The starting design is a 79-residue minibinder against a response regulator transcription factor from Jiella, possibly a single domain of it. Every structure here, and every gain, loss or neutral effect, is a computational estimate rather than a measurement.

Target: MGNFAEIPSVFCICRDTAERDCYVEYGRALVWQVWTSLDCDEATDELEIRTFDVLVIAGMVQNTLGATLLERIRNKPGPNQITPAILVVDHKNISEAAALGRRDHINIEHIEFGQMLMSSFRIIITGIIAGKIKESGSADRPAL

Starting binder: MSERERRARELVRLWLEAIEAWEGGDKPLTIRFPGFVFISRGRRLRVRAAEEREPFEVEDLSDPERVAEALLRAMEAAE

Here is the predicted structure of the unmutated complex.
Amino acid sequence: MGNFAEIPSVFCICRDTAERDCYVEYGRALVWQVWTSLDCDEATDELEIRTFDVLVIAGMVQNTLGATLLERIRNKPGPNQITPAILVVDHKNISEAAALGRRDHINIEHIEFGQMLMSSFRIIITGIIAGKIKESGSADRPAL
Amino acid sequence: MSERERRARELVRLWLEAIEAWEGGDKPLTIRFPGFVFISRGRRLRVRAAEEREPFEVEDLSDPERVAEALLRAMEAAE
């Protein structure tokens, strides 16, 4: 059983070291593969090389809106072009995240306001991954 | 104004700002705030508590006072 279950892989692009340290601890506690970055260029490079199950992106990263970074990832072919994403925003960037959330190709699972607690991190990401498994493994679109 | 009341009004203000930027549509907009999930579709708002509480729905997004009052009642009930 365990050999057939994949360990979730999550890339967290963080606004500051406090947020990064939280996600590192969440990964350690959950025994998940949690990758982190504080740097837009570093994150972009990694996202061109490795596919993740879920992206968690801060509303602002190095003076770049997280929504803008996500848009760049979606606008060209790559291993994370369709990877589900959560934007973690505050009052300064919630409007830009909402504006992008309207666009189908951006594929934002939802907008998280404030700090993402470990219980939310676990439940939400597990649900996203479970939804991906159903979509890919159990059936085509059901008959109308 | 109590701290809970201030927080409820701030959450409603942030949500309204997001809804205006989203410009509506058939696709739902989901925003997870601490303790509550706001799901907006067209001119309707559904709010779910993080706990097993009954969701409540507010029609007509132009009435922020009703949303704030409902949210405040939900926060007080969670105590």
């Amino acid at each position: 059983m365990g050999n057939f279950a994949e360990i979730p892989s999550v890339f967290c692009i963080c606004r500051d070291t406090a947020e990064r340290d939280c996600y590192v601890e969440y990964g350690r506690a959950l025994v998940w593969q949690v990758w982190t970055s504080l740097d837009c260029d570093e994150a972009t490079d990694e996202l061109e090389i490795r596919t993740f199950d879920v992206l968690v992106i801060a509303g602002m990263v190095q003076n770049t809106l997280g929504a803008t970074l996500l848009e760049r990832i979606r606008n060209k072919p790559g291993p994370n072009q369709i990877t589900p994403a959560i934007l973690v925003v505050d009052h300064k960037n919630i409007s830009e995240a909402a504006a992008l959330g309207r666009r189908d190709h951006i594929n934002i699972e939802h907008i998280e306001f404030g700090q993402m607690l470990m219980s939310s991190f676990r439940i939400i990401i597990t649900g996203i991954i479970a939804g991906k498994i159903k979509e890919s493994g159990s059936a085509d679109r059901p008959a109308l | 104004m109590s701290e809970r009341e201030r927080r409820a009004r701030e959450l409603v203000r942030l949500w309204l700002e997001a809804i205006e930027a989203w410009e509506g549509g058939d696709k739902p907009l989901t925003i997870r705030f601490p303790g509550f999930v706001f799901i907006s579709r067209g001119r309707r708002l559904r709010v779910r508590a993080a706990e097993e509480r009954e969701p409540f729905e507010v029609e007509d997004l132009s009435d922020p006072e009703r949303v704030a009052e409902a949210l405040l009642r939900a926060m007080e009930a969670a105590e």

The binder's first strand pairs with a target strand, with Thr30 and Arg32 making backbone hydrogen bonds to target Ile111 and, for Arg32, Phe113. Binder Leu14, Ala18, Ile31 and Phe33 cover a patch formed by target His91, Ile94, Ile111 and Phe113. In the binder loop after the first helix, Trp22 lies against target Ala98 and Arg102, while Glu23 and Lys27 form salt bridges with target Arg102 and Asp104, respectively.

## Ala21Asn/Lys27Met/Arg32His

With Ala21Asn/Lys27Met/Arg32His, predicted affinity worsens relative to the parent, meaning the best design so far. In the parent, Ala21 touches target Ser95, Lys27 pairs with target Asp104, and Arg32 forms a salt bridge with target Glu112 while lying against His110 and Ile124. The variant cannot be placed reliably. Losing the charge pairs is a plausible cause, though no single edit can be blamed.

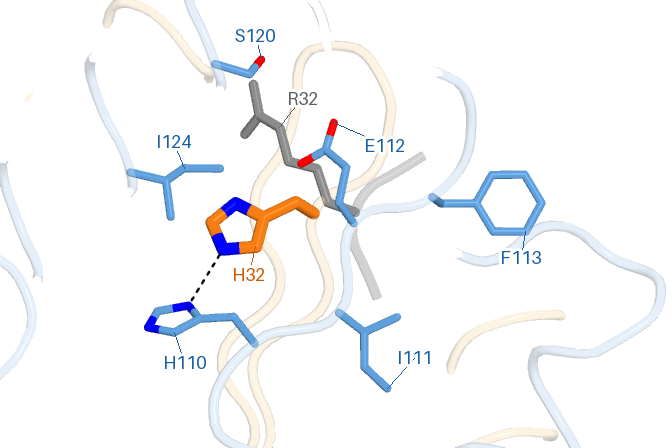
Arg32His near target His110, Glu112 and Ile124, with the old side chain gray, the new one orange and target residues blue. Each close-up shows one of several predicted models, with close polar atoms joined by dashes; the text follows the consensus of the predictions, so the two can differ.

## Leu29Glu

Built from the same parent, Leu29Glu is predicted to be a much weaker binder. Leu29 only grazes target Ala98 and Ile111, yet the variant has no dependable pose. Both neighbours are nonpolar, so a carboxylate here probably sheds water without finding a partner.

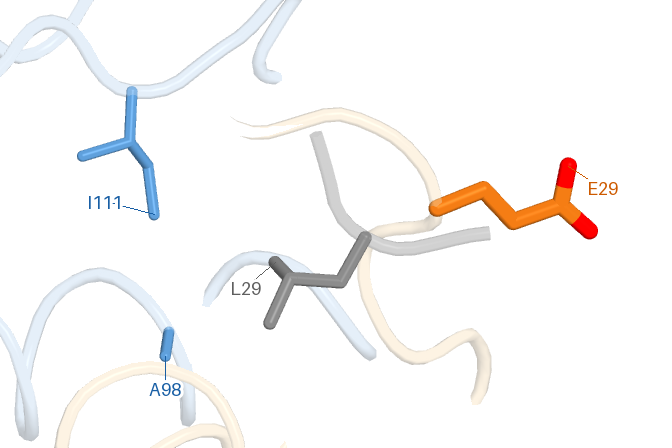
Leu29Glu laid onto the parent's pose, beside target Ala98 and Ile111.

## Glu17Lys

The outcome of Glu17Lys is a large gain in predicted binding. Glu17 hardly reaches target Ser95 from the first helix, whereas Lys17 hydrogen-bonds to the backbone of target His91. Lysine can donate to a backbone carbonyl and glutamate cannot, which may explain the gain. It comes despite the loss of the Lys27 salt bridge to target Asp104, and this variant becomes the parent.

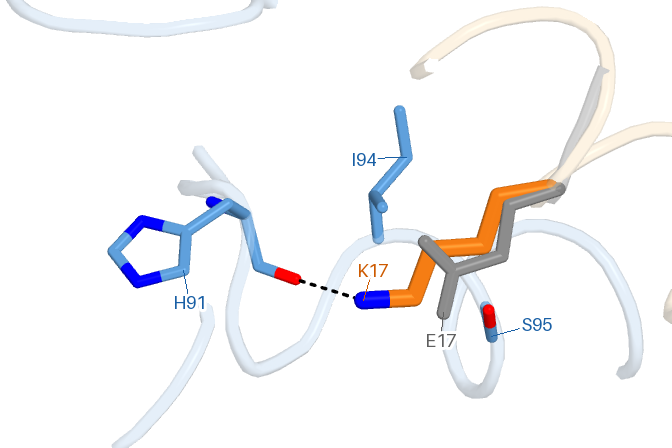
Glu17Lys with target His91, Ile94 and Ser95.

## Glu23Met

With Glu23Met, computed affinity drops sharply. The parent's Glu23 holds target Arg102 through a salt bridge and a backbone hydrogen bond. Methionine has no charge to offer the arginine, which may be why no convincing complex emerges.

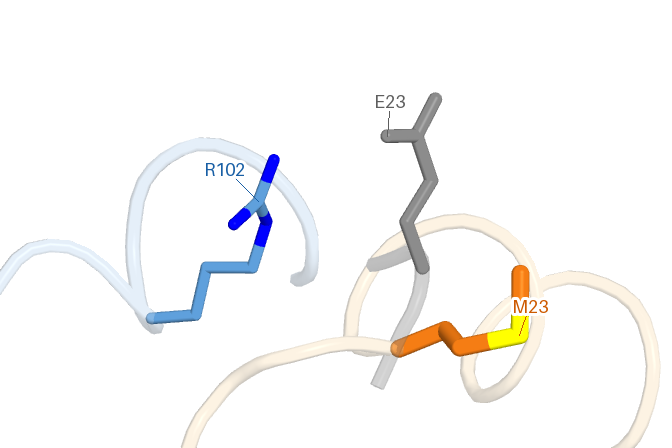
Glu23Met beside target Arg102.

## Leu14Glu

The Leu14Glu variant is modelled as far weaker than its parent. Leu14 extends from the first helix onto target His91 and Phe113, while the variant's placement is uncertain. A charged group is probably a poor substitute for hydrocarbon against those rings.

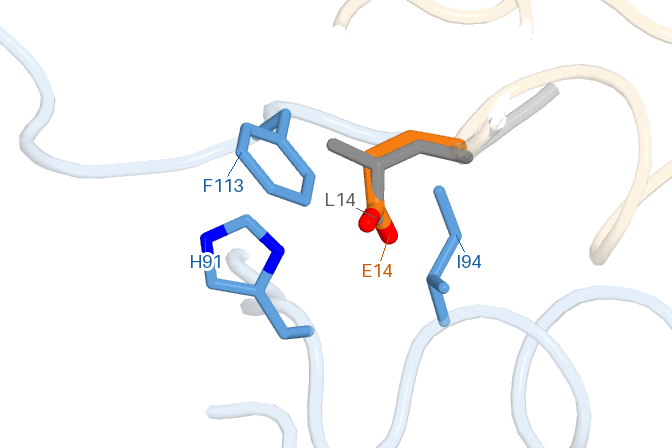
Leu14Glu with target His91, Ile94 and Phe113.

## Leu14Ile/Glu23Leu/Ile31Arg

Leu14Ile/Glu23Leu/Ile31Arg brings a large loss of predicted binding, with no trustworthy pose. The edits reshape the side chain on target His91 and Phe113, remove the charge facing Arg102, and put arginine where binder Ile31 meets target Ile94 and Ile111. Burying that charge looks costly, but its effect is not isolated.

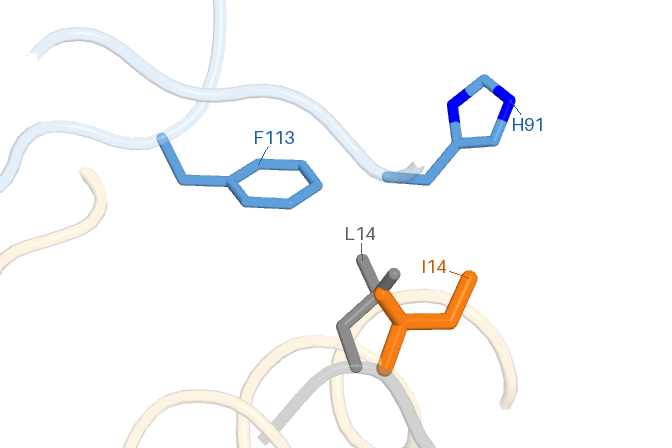
Leu14Ile against target His91 and Phe113.

## Trp22Tyr/Pro34Ala/Ser62Glu

With Trp22Tyr/Pro34Ala/Ser62Glu, expected affinity falls steeply. Of these binder loop residues, Trp22 rests on target Ala98 and Arg102, Pro34 brushes target Phe113, and Ser62 has no lasting contact. The variant's binding mode is unresolved. A smaller ring at position 22 or a looser backbone without proline could each contribute.

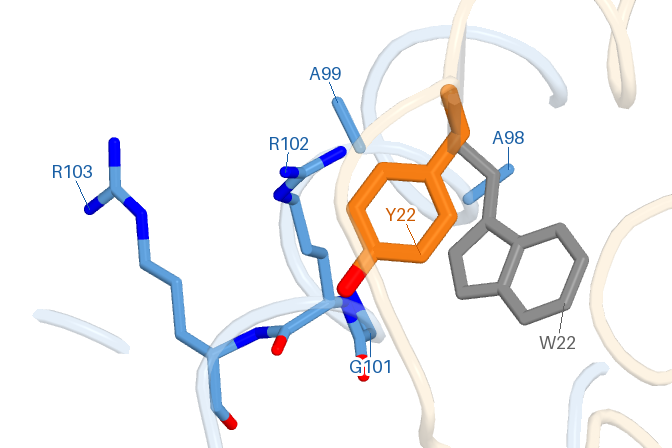
Trp22Tyr laid onto the parent's pose, near target Ala98 and Arg102.

## Val47Ile

The Val47Ile variant is predicted to be the stronger binder and becomes the parent, keeping Lys17. Position 47 is in the binder's third strand, and neither side chain touches the target consistently, so the contacts don't explain the gain. The extra carbon might improve the binder's own packing.

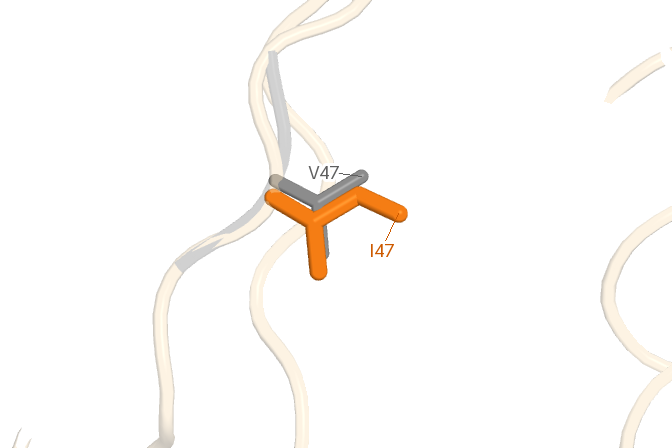
Val47Ile, with no target residue close enough to draw.

## Trp22Leu/Glu23Asp/Arg32Met

The outcome of Trp22Leu/Glu23Asp/Arg32Met is a heavy loss of computed binding. The edits remove the ring lying on target Ala98 and Arg102, shorten the acid whose backbone bonds to Arg102, and eliminate the charge paired with target Glu112. With no reliable pose and changes in both loop and strand, the cause cannot be narrowed down.

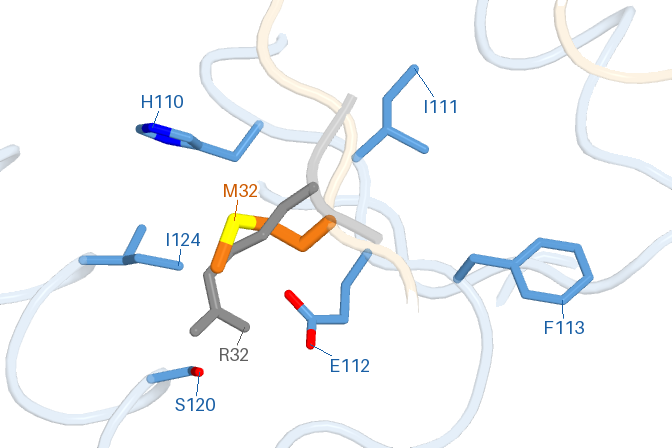
Arg32Met with target His110, Glu112 and Ile124.

## Glu23Ala

With Glu23Ala, predicted affinity worsens greatly. In this parent, Glu23 has a backbone hydrogen bond to target Arg102 but no steady salt bridge, and Ala23 makes only glancing contact. Alanine has the same backbone atoms, so the glutamate side chain probably helps position the loop or attracts the arginine more loosely. Either reading also fits Glu23Met.

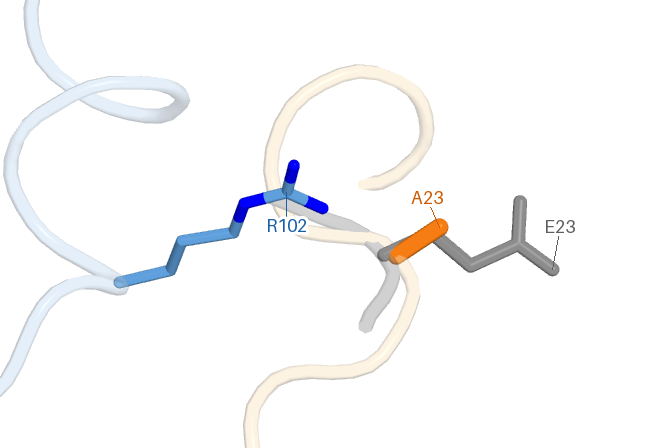
Glu23Ala beside target Arg102.

## Ala21Val/Leu29Arg/Glu51Val

Ala21Val/Leu29Arg/Glu51Val is modelled as a much weaker binder, without a well-defined pose. In the parent, Ala21 sits against target Ser95 and Ala99, Leu29 skims target Ile111, and Glu51 leans on target Ile123. Valine at 21 might crowd the target helix, arginine brings charge to a nonpolar spot, and valine at 51 may lack reach.

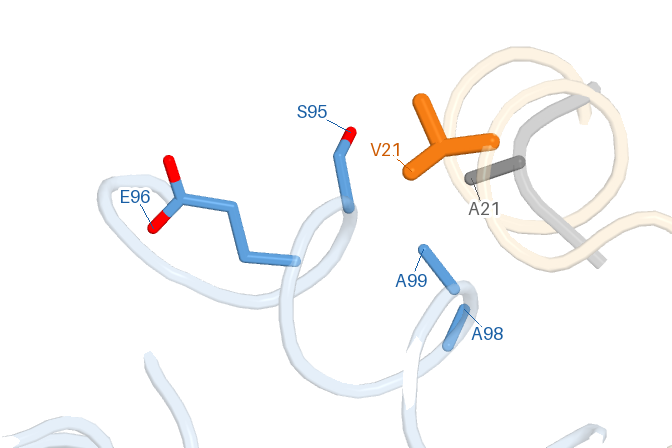
Ala21Val laid onto the parent's pose, near target Ser95 and Ala99.

## Leu29Gln/Ile31Pro/Phe33Leu

Leu29Gln/Ile31Pro/Phe33Leu causes a large loss of predicted binding. All three positions lie in the pairing strand, which in the parent faces target Ile94, Ile111 and Phe113, and the variant has no credible placement. Proline tends to disrupt strands, while the other edits reduce nonpolar surface, so any of them could matter.

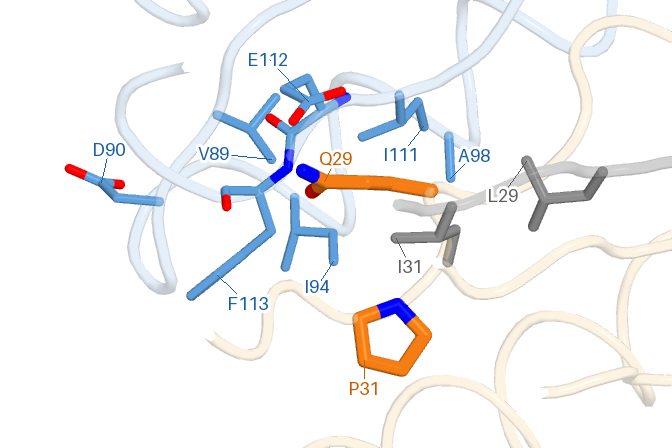
Leu29Gln/Ile31Pro laid onto the parent's pose, near target Ile94, Ile111 and Phe113.

## Glu51Asp

With Glu51Asp, computed affinity is much lower. Loop residue Glu51 rests against target Ile123, whereas Asp51 keeps no stable contact. The charge is unchanged, which points to side-chain length. The Lys27 salt bridge to target Asp104 returns but does not make up the difference.

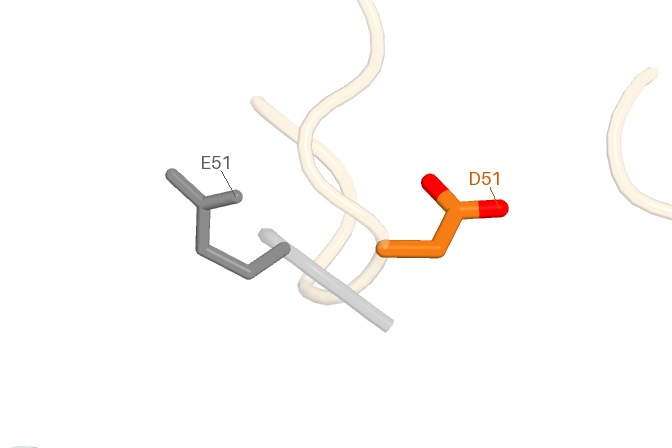
Glu51Asp with the parent laid onto the variant's pose and no target residue close enough to draw.

## Leu14Phe/Trp22Phe/Phe33Leu

The Leu14Phe/Trp22Phe/Phe33Leu variant is expected to bind far more weakly, and its pose is uncertain. In the parent, Leu14 and Phe33 both contact target Phe113, and Trp22 covers target Ala98 and Arg102. Every replacement is hydrophobic, which suggests that size and shape matter at one or more of these positions.

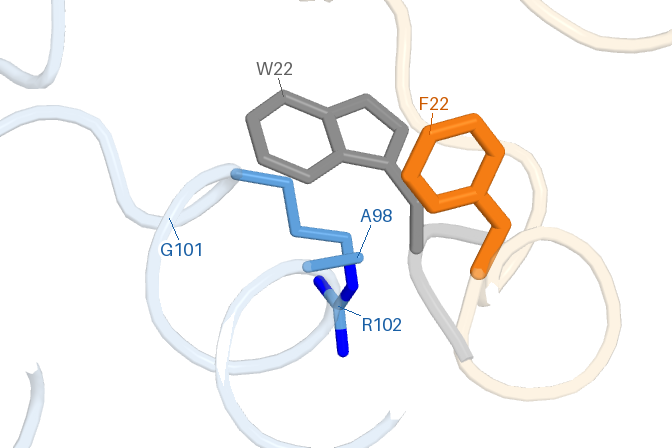
Trp22Phe with target Ala98, Gly101 and Arg102.

## Ala21Gly/Leu29Phe/Ser62Arg

The outcome of Ala21Gly/Leu29Phe/Ser62Arg is a large gain in predicted binding, and all three edits carry forward. Where Leu29 scarcely met target Ile111, Phe29 lies against Ala98, Arg102 and Ile111. Gly21 gives up alanine's contacts with target Ser95 and Ala99, and position 62 still makes no steady contact.

The binder also shifts. Lys17 now reaches target Ile94 and forms a backbone hydrogen bond to Ser95, and binder Ala18 forms one to target Arg102. In exchange, Trp22 leaves target Ala98 and Ile31 leaves target Ile94. A ring filling space that leucine left open is an attractive explanation, but glycine may enable the shift, and no edit is tested alone.

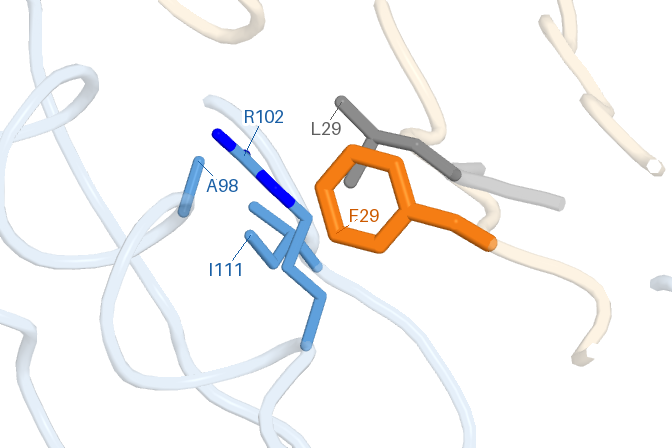
Leu29Phe with target Ala98, Arg102 and Ile111.

## Ile39His

With Ile39His, predicted affinity is about the same, so the parent is kept. Neither residue at this position in the binder's second strand has a persistent target contact, which fits a neutral result.

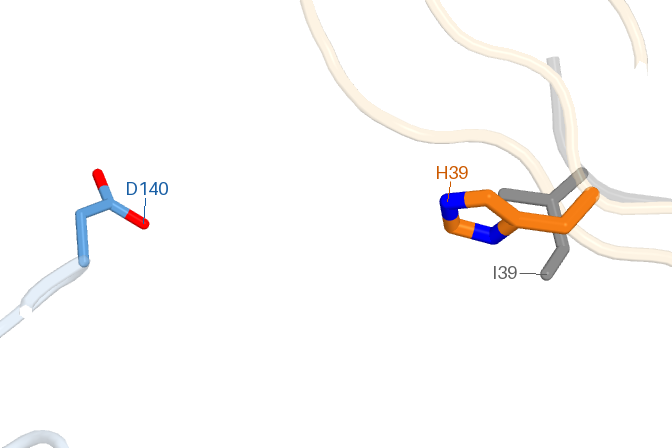
Ile39His with target Asp140.

## The best design and what the target wants

The best design carries Glu17Lys/Ala21Gly/Leu29Phe/Val47Ile/Ser62Arg. It is predicted to bind far better than the start, with a confidently modelled interface.

Final binder: MSERERRARELVRLWLKAIEGWEGGDKPFTIRFPGFVFISRGRRLRIRAAEEREPFEVEDLRDPERVAEALLRAMEAAE

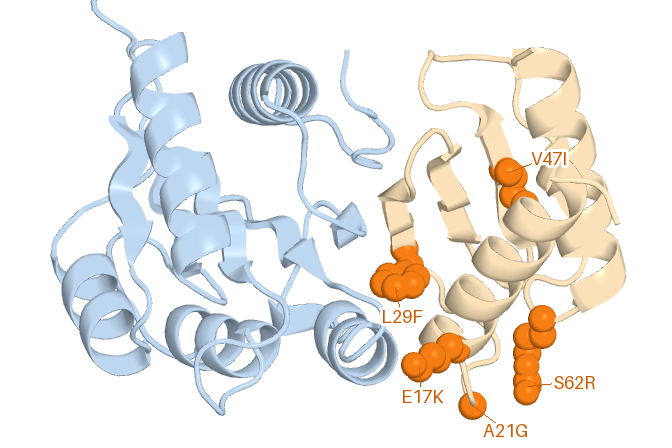
The final complex, with the target pale blue, the binder pale orange and side chains that differ from the start as orange spheres.

The predictions favor a binder strand that pairs with target Ile111 and Phe113 through Thr30 and Arg32, with the arginine also meeting target Glu112. Around it they favor well-fitted nonpolar side chains at binder Leu14, Ala18, Trp22, Ile31 and Phe33, plus lysine at 17 to reach the backbone of target His91. Phenylalanine at 29 is favored in combination with Gly21 and Arg62, and isoleucine at 47 helps without direct contact.

They also favor keeping glutamate at binder positions 23 and 51, although both were tested before the pose shifted and neither is among the final design's main contacts. They argue against acids at 14 and 29. Less directly, since the evidence comes from combined edits, they disfavor shrinking Trp22 or Phe33, replacing Arg32, and putting arginine or proline at 31.